# Mutating a minibinder against major sperm protein

The target is major sperm protein from Rhabditida.

Target sequence: MSERNFQLNAQPRDKLIFSGDLNGETSATLHLTNRSDSRQAFKVKCTRNDIFKIRPAAGILDFGQSVDVIITFKPKSDYTPQSDRHHIGVYHIPAPEGSTCTGAWAEHYGPPQGEVRIKVFFEK

Starting binder sequence: MFELIKGLVYYFIYNIAPSDSGLSNEEIKELFAELMNKYKKYLTKEELRELIEIFKYYSDSEYDEEFFEKLLQ

A model of the two together, with the target as the first chain:
């Protein structure tokens, strides 16, 4: 996979840790910065849409711009939190000047320019 | 033909099945299967397997190998 082509900075990079009361909704923050010299459209994806909510799940970052992506763990009666079983994927493509995020992705019919996966961990 | 269908798989991943679509993982897998079944007759098994691997990687669908084996039939 093309992790060497990842043009954003992601903090954390190694693991995203959910801590606190895991019987309620718990959030973790993923900070993204565009360190490339071009406008980038990003998307953030998760292993399970039913237990993770991502806001924002997509956006545009100009050169040097940052965003905080809030990932919220939503407890389910039939799921027990398991560390290192899930990932948050971050993907980006160049966004032409004047394009919307939706427009840039709707015109992209190949692999992303760059990508990274960040492991999910749970701590009490 | 394969490259066009591969492009449609990427389009599906980005635009039909994003994490904020409101669709469950099961609904997304079913929609992907519908897409593959529509184009399956234009694909070798090796080509279909490549498209499935693309979907699995970008959808993070690591836990349902039986579903994908049935698609390969």
């Amino acid at each position: 996979m093309s992790e060497r082509n990842f043009q954003l900075n992601a903090q954390p990079r190694d693991k995203l840790i959910f801590s606190g009361d895991l019987n309620g909704e718990t959030s973790a923050t993923l900070h993204l910065t565009n360190r490339s010299d071009s406008r980038q459209a990003f998307k953030v994806k998760c292993t399970r849409n039913d237990i993770f909510k991502i806001r924002p799940a997509a956006g545009i970052l100009d050169f040097g711009q940052s965003v905080d992506v809030i990932i919220t763990f939503k407890p389910k009666s039939d799921y027990t939190p398991q560390s290192d079983r899930h990932h948050i994927g971050v993907y980006h493509i160049p966004a032409p000047e004047g394009s919307t995020c939706t427009g840039a992705w709707a015109e992209h019919y190949g692999p992303p320019q760059g990508e990274v996966r960040i492991k999910v961990f749970f701590e009490k | 033909m394969f490259e066009l269908i591969k492009g449609l798989v990427y389009y599906f991943i980005y635009n039909i099945a994003p994490s904020d679509s409101g669709l469950s993982n099961e609904e997304i897998k079913e929609l992907f299967a519908e897409l593959m079944n529509k184009y399956k007759k234009y694909l070798t098994k090796e080509e279909l397997r490549e498209l499935i691997e693309i979907f699995k990687y970008y959808s993070d669908s690591e836990y349902d190998e039986e579903f994908f084996e049935k698609l390969l039939q």

All structures and effects described here are a model's predictions, plausible but not verified by measurement.

## Trial 1: I13->A + S19->P

Put simply, I13->A + S19->P is predicted to make the starting binder stick less tightly, so it is not kept. In the binder loop after helix 1, S19 hydrogen-bonds to the backbone of target C46. Proline cannot donate such a bond and rests against target N49 instead. A backbone hydrogen bond to target K45 also moves from binder A17 to A13 in helix 1. A disturbed loop may explain the loss, though the trial does not separate the mutations.

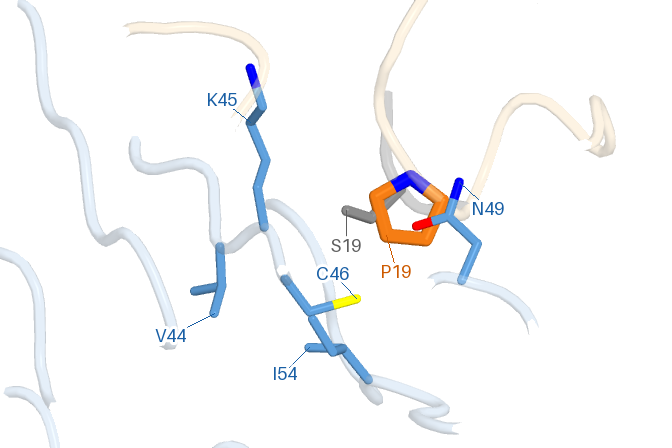
S19->P near target V44, K45, C46 and N49, with the old side chain gray, the new one orange and target residues blue. In every panel, a dashed line is a polar contact in that particular model; a bond that most other predictions lack is treated as absent in the text.

## Trial 2: Y14->Q + N15->D

The Y14->Q + N15->D variant is expected to lose much of its affinity and is dropped. In binder helix 1, Y14 lies against target W105 and H108 and hydrogen-bonds with target K43 and G110, while binder N15 bonds to the backbone of target W105. The variant has no reliable modelled placement. Removing an aromatic ring and replacing a hydrogen-bond donor with a carboxylate could both contribute.

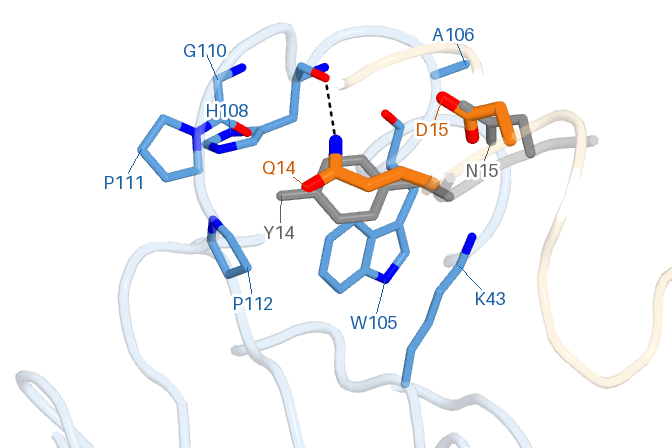
Y14->Q + N15->D beside target K43, W105, H108 and G110.

## Trial 3: G7->Y

Following G7->Y, the modelled complex is less stable, and glycine stays. In binder helix 1, G7 only grazes target Y109, whereas tyrosine packs against it and hydrogen-bonds to the backbone of target A106. Other hydrogen bonds appear too, but binder Y10 and Y11 lose their packing with target Y109, and binder N15 loses its bond to target W105. The added ring seems to displace more useful contacts than it supplies.

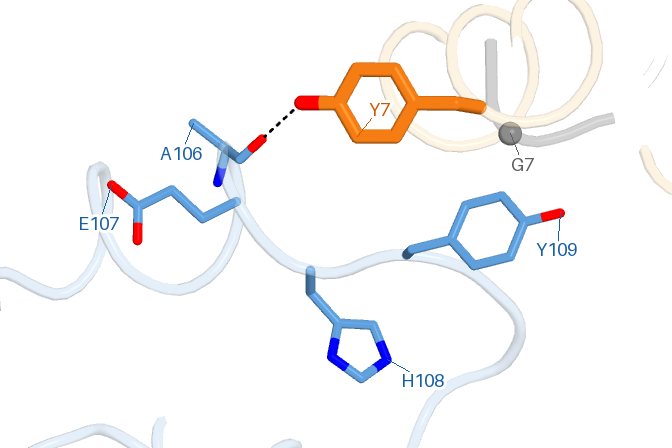
G7->Y with target A106, E107, H108 and Y109.

## Trial 4: E62->K

Here is the call for E62->K: predicted binding is about flat, and the mutation is not carried forward. Neither residue holds a steady target contact from this position in the binder loop after helix 3, which probably explains why the charge reversal is tolerated here.

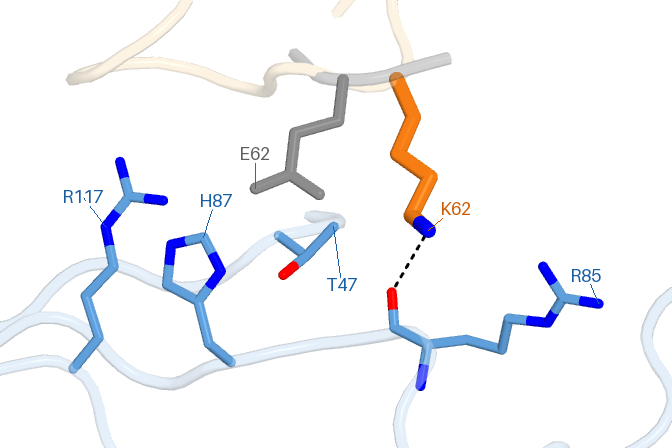
E62->K with target T47, R85, H87 and R117.

## Trial 5: Y10->R + S19->R

Predicted binding after Y10->R + S19->R is sharply reduced, so the parent sequence stands. Binder Y10, in helix 1, normally covers the target loop at Y109, G110 and P111, and binder S19 bonds to the backbone of target C46. The variant cannot be placed with confidence. Long, charged arginines may fit poorly at either site, both of which lie close to the target's main chain.

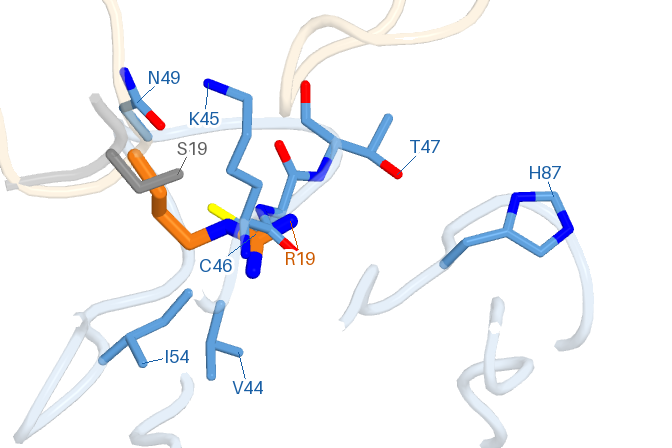
S19->R laid onto the earlier design's pose, near target V44, K45, C46 and N49.

## Trial 6: Y10->F + Y58->K

If Y10->F + Y58->K goes ahead, the parent sequence is expected to be by far the better binder, so both tyrosines stay. In binder helix 3, Y58 packs against target Y91, P112 and E115 and hydrogen-bonds to that glutamate. The variant sits differently: binder K58 bonds to the backbone of target H108, and binder F10 has no stable contact. Lysine might seem a natural partner for target E115, but it probably cannot replace the ring's packing. The missing hydroxyl at binder position 10 may also matter.

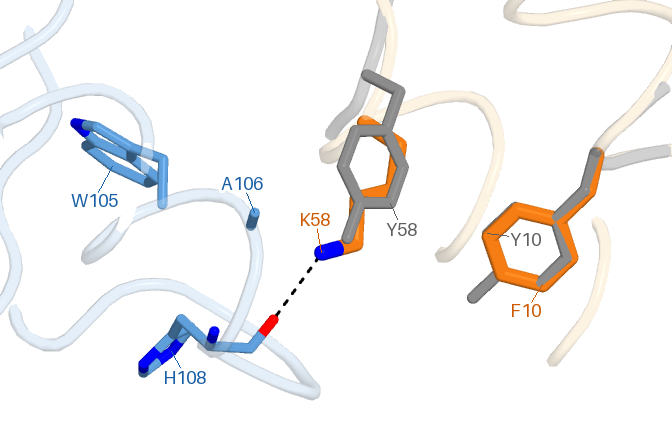
Y10->F + Y58->K near target W105, A106 and H108, with the old binder laid onto the new pose.

## Trial 7: Y10->L + N15->K

Put simply, Y10->L + N15->K gives a binder predicted to stick far less tightly, and it is set aside. These helix 1 mutations remove the ring that covers target Y109 to P111 and the amide that bonds to the backbone of target W105. No dependable bound structure emerges to show which loss matters more.

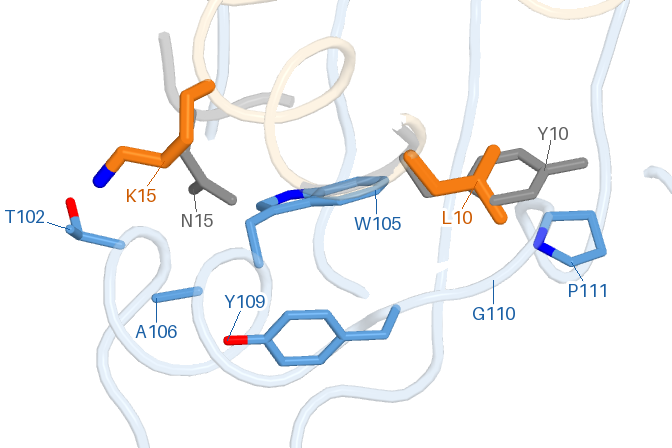
Y10->L + N15->K laid onto the earlier design's pose, near target W105, A106, Y109 and P111.

## Trial 8: Y10->T + E62->K

The Y10->T + E62->K variant is predicted to lose a great deal of affinity and is not kept. Its placement on the target is uncertain. Since E62->K alone changes little, suspicion falls on binder position 10, where a short, branched threonine probably cannot cover the target loop as tyrosine does.

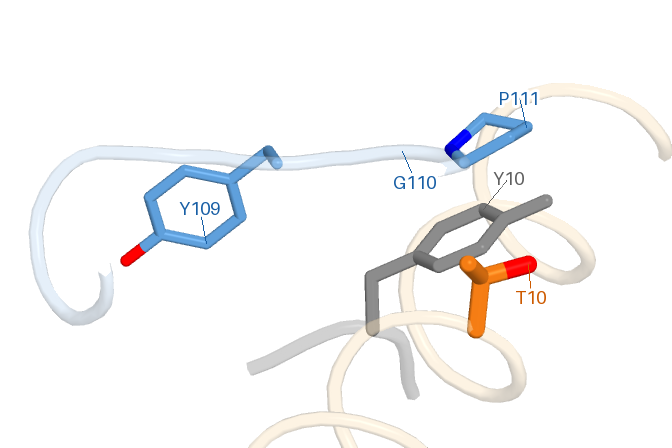
Y10->T beside target Y109, G110 and P111.

## Trial 9: Y10->M

Following Y10->M, the computed complex is much less stable, so the parent sequence is retained. Methionine still touches target G110 but loses target Y109 and P111. This single mutation isolates the importance of binder Y10 and suggests that a flexible hydrophobic chain is a poor substitute for its broad, flat side chain.

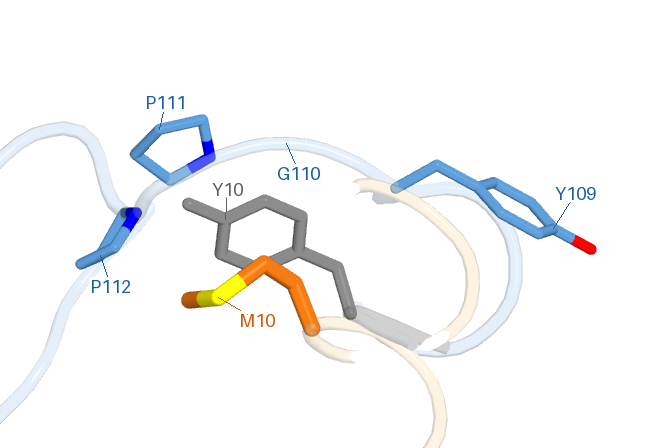
Y10->M beside target Y109, G110, P111 and P112.

## Trial 10: N15->Y + Y58->H

The call for N15->Y + Y58->H is that predicted binding is far down, and the pair is discarded. There is no trustworthy pose to explain why. A bulky tyrosine at binder position 15 may crowd the site beside target W105, while the smaller histidine at binder position 58 may fall short of target Y91, P112 and E115.

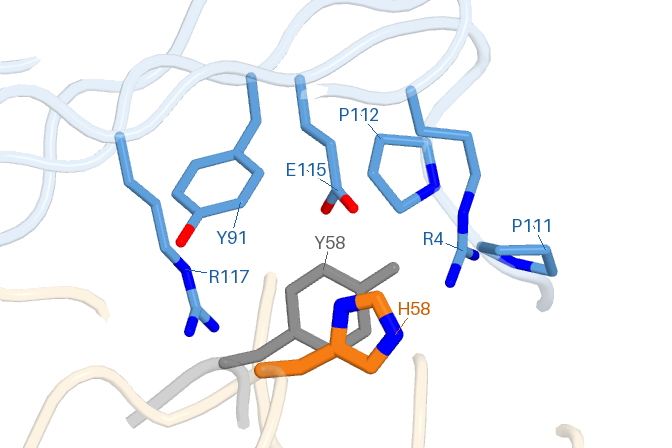
Y58->H among target Y91, P112, E115 and R117.

## Trial 11: S19->G

Binding after S19->G is tentatively predicted to be reduced, and serine stays. Glycine loses the hydrogen bond to the backbone of target C46 and only brushes that region. Binder N15 also loses its bond to target W105, and binder Y58 its packing with target E115, although binder D60 gains a bond to target H87. Serine's small hydroxyl probably helps anchor the binder loop to the target strand.

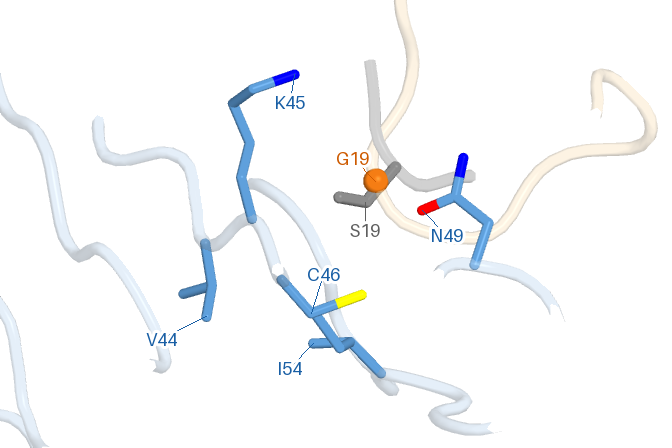
S19->G near target V44, K45, C46 and N49.

## Trial 12: D20->T + L23->A

If D20->T + L23->A goes ahead, the parent sequence is predicted to remain the better binder, so neither mutation is adopted. Binder D20 rests against target A57, and the backbone of binder L23 hydrogen-bonds to target N49. Both contacts vanish, as does the backbone bond from binder A17 to target K45. Losing main-chain bonds suggests that one or both original side chains help shape this binder loop.

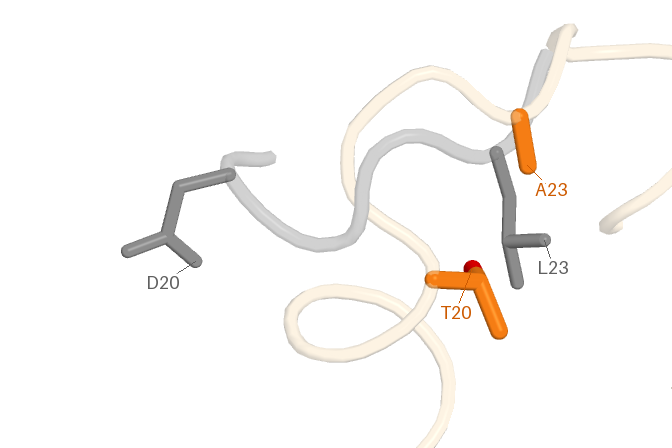
D20->T + L23->A with the old binder laid onto the new pose and no target residue near enough to draw.

## Trial 13: Y10->R

Put simply, Y10->R is expected to make this binder stick much less tightly, and it is dropped. The model finds no convincing placement once arginine replaces the ring over target Y109 to P111. This mutation alone could therefore account for trial 5, leaving the effect of S19->R unresolved.

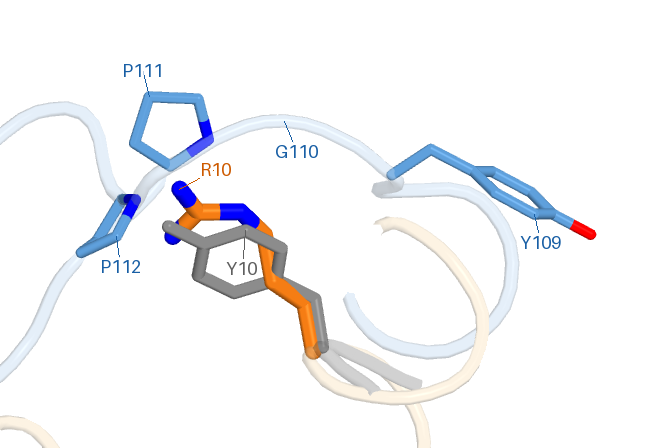
Y10->R beside target Y109, G110, P111 and P112.

## Trial 14: D60->V

The D60->V variant is predicted to keep roughly the affinity of the parent sequence and is not taken forward. In the binder loop after helix 3, D60 leans on target T47, whereas valine finds no lasting partner. Binder Y57 also loses its backbone bond to target R117. Neither these contacts nor the aspartate's charge appears essential.

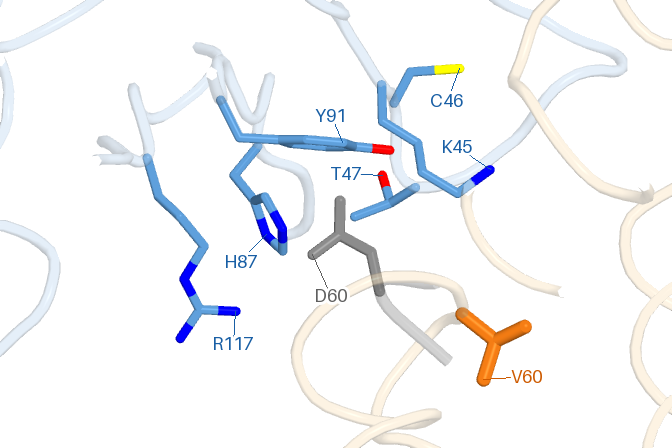
D60->V near target K45, T47, H87 and R117.

## Trial 15: Y14->F

Following Y14->F, the modelled complex is far more stable, and this variant becomes the parent sequence. Removing the hydroxyl from this helix 1 residue ends its hydrogen bond to the backbone of target G110. The ring leaves target H108, stays against W105 and now also packs with target K45, Y91 and P112, while its backbone bond to target K43 survives.

Nearby, binder I13 gains a backbone bond to target K45 and binder N15 packs against target W105, though binder Y10 loses its packing with target Y109. The likely explanation is that the hydroxyl holds the ring away from a better, largely nonpolar seat. A hydrogen bond can cost more in packing than it contributes.

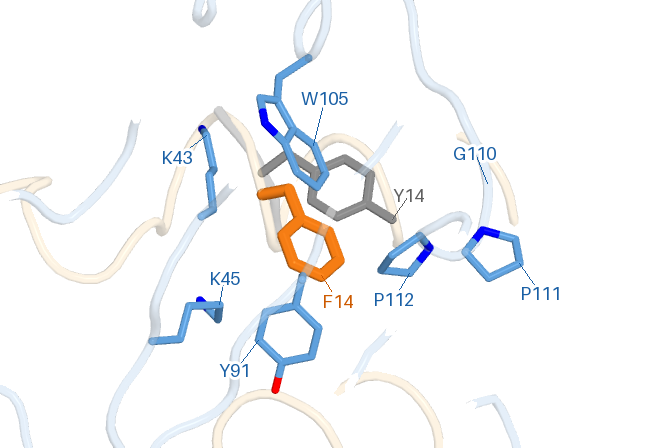
Y14->F among target K43, K45, Y91, W105, G110 and P112.

## Trial 16: Y10->L + I13->S

For Y10->L + I13->S, the call is that predicted binding is down, so the parent sequence is unchanged. In binder helix 1, L10 preserves the packing with target G110 and P111, and S13 keeps the backbone bond to target K45. Elsewhere, binder Y11 loses target Y109, while binder Y58 and D60 gain contacts with target K45. These mixed changes do not clearly explain the decline.

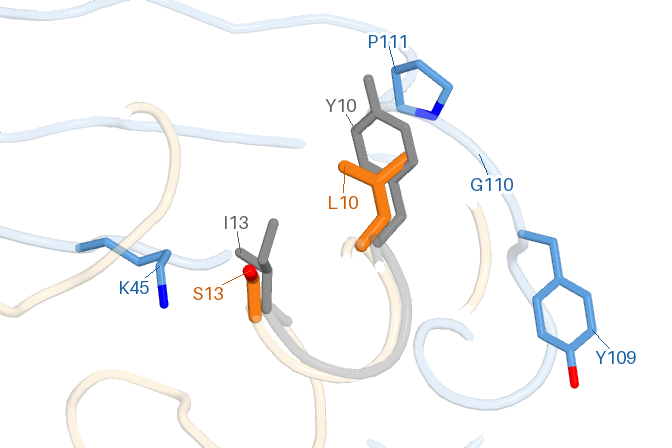
Y10->L + I13->S beside target K45, Y109, G110 and P111.

## Trial 17: N25->D + D60->P

Binding after N25->D + D60->P is tentatively predicted to improve, and both mutations join Y14->F in the parent sequence. In binder helix 2, N25 hydrogen-bonds to the backbones of target T47 and N49. Aspartate concentrates on target N49, packing against it and bonding to its backbone and side chain, despite the like charge of nearby target D50. Binder P60 settles against target T47, which D60 only skims in the F14 background.

Binder E62 now packs with target R48 and forms a salt bridge to target R85. Binder S19 shifts its bond from the backbone of target C46 to that of V44, and binder L23 loses its bond to target N49. Proline may stiffen its loop in a shape that presents binder E62 to the arginines, but neither mutation can be credited alone.

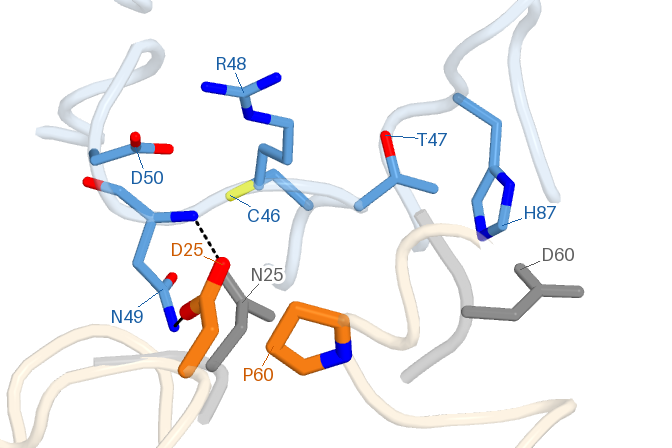
N25->D + D60->P near target T47, R48, N49, D50 and H87.

## Trial 18: I13->W + S19->Q

If I13->W + S19->Q goes ahead, the parent sequence is predicted to be much the better binder, so the pair is left out. Binder W13 keeps the backbone bond to target K45 without adding steady packing. Binder Q19 reaches further than serine, lying against target K45, I54 and A57 and hydrogen-bonding to target N49 and the C46 backbone. Meanwhile, binder D25 loses its hold on target N49. Glutamine may compete for that residue, although the bulk of tryptophan could also be responsible.

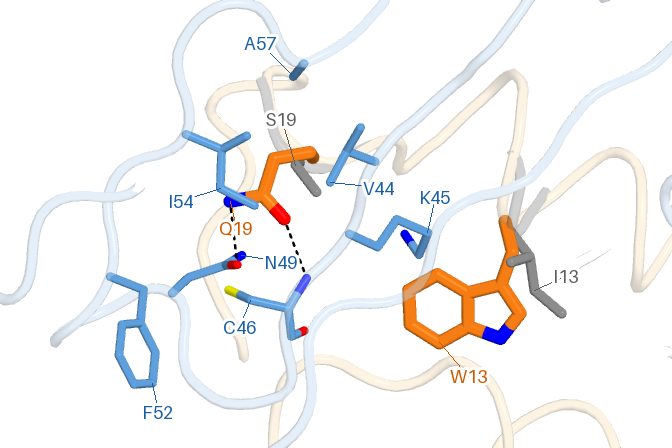
I13->W + S19->Q near target K45, C46, N49, I54 and A57.

## The resulting design: Y14->F + N25->D + D60->P

The best design carries Y14->F + N25->D + D60->P. It is predicted to bind far better than the starting binder, and its interface is modelled with confidence.

Final binder sequence: MFELIKGLVYYFIFNIAPSDSGLSDEEIKELFAELMNKYKKYLTKEELRELIEIFKYYSPSEYDEEFFEKLLQ

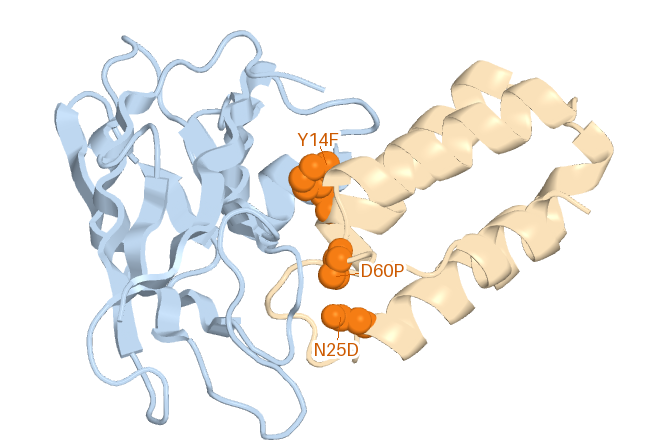
The whole final complex, with the target pale blue, the binder pale orange and the side chains of Y14->F + N25->D + D60->P as orange spheres.

## What this target wants from a binder

The predictions favor an interface built around aromatic side chains. Binder position 14 does best with phenylalanine, seated among target K45, Y91, W105 and P112. Binder position 10 prefers tyrosine over target G110 and P111, as every variant replacing it fares worse. Binder L8, Y11 and N15 extend this surface across target W105, A106 and Y109. From helix 3, binder Y57 and Y58 both hydrogen-bond to target E115, with Y58 also covering target Y91 and P112. Keeping binder I13, N15 and Y58 looks prudent, though that evidence comes only from paired mutations.

Around this core, the model favors backbone bonds from binder positions 13, 14 and 17 to target K43 and K45, with a small hydrogen-bonding serine at binder position 19. Binder D25 and P60 are favored as a pair, meeting target N49 and T47. In the final design, binder E62 forms salt bridges with target R48 and R85, so its earlier tolerance of lysine may no longer hold.

The predictions argue against nonaromatic residues at binder position 10, tyrosine at position 7 and mutations that disturb the binder loop from 17 to 23. Larger side chains deserve particular caution when their new contacts come at the expense of those their neighbors already make.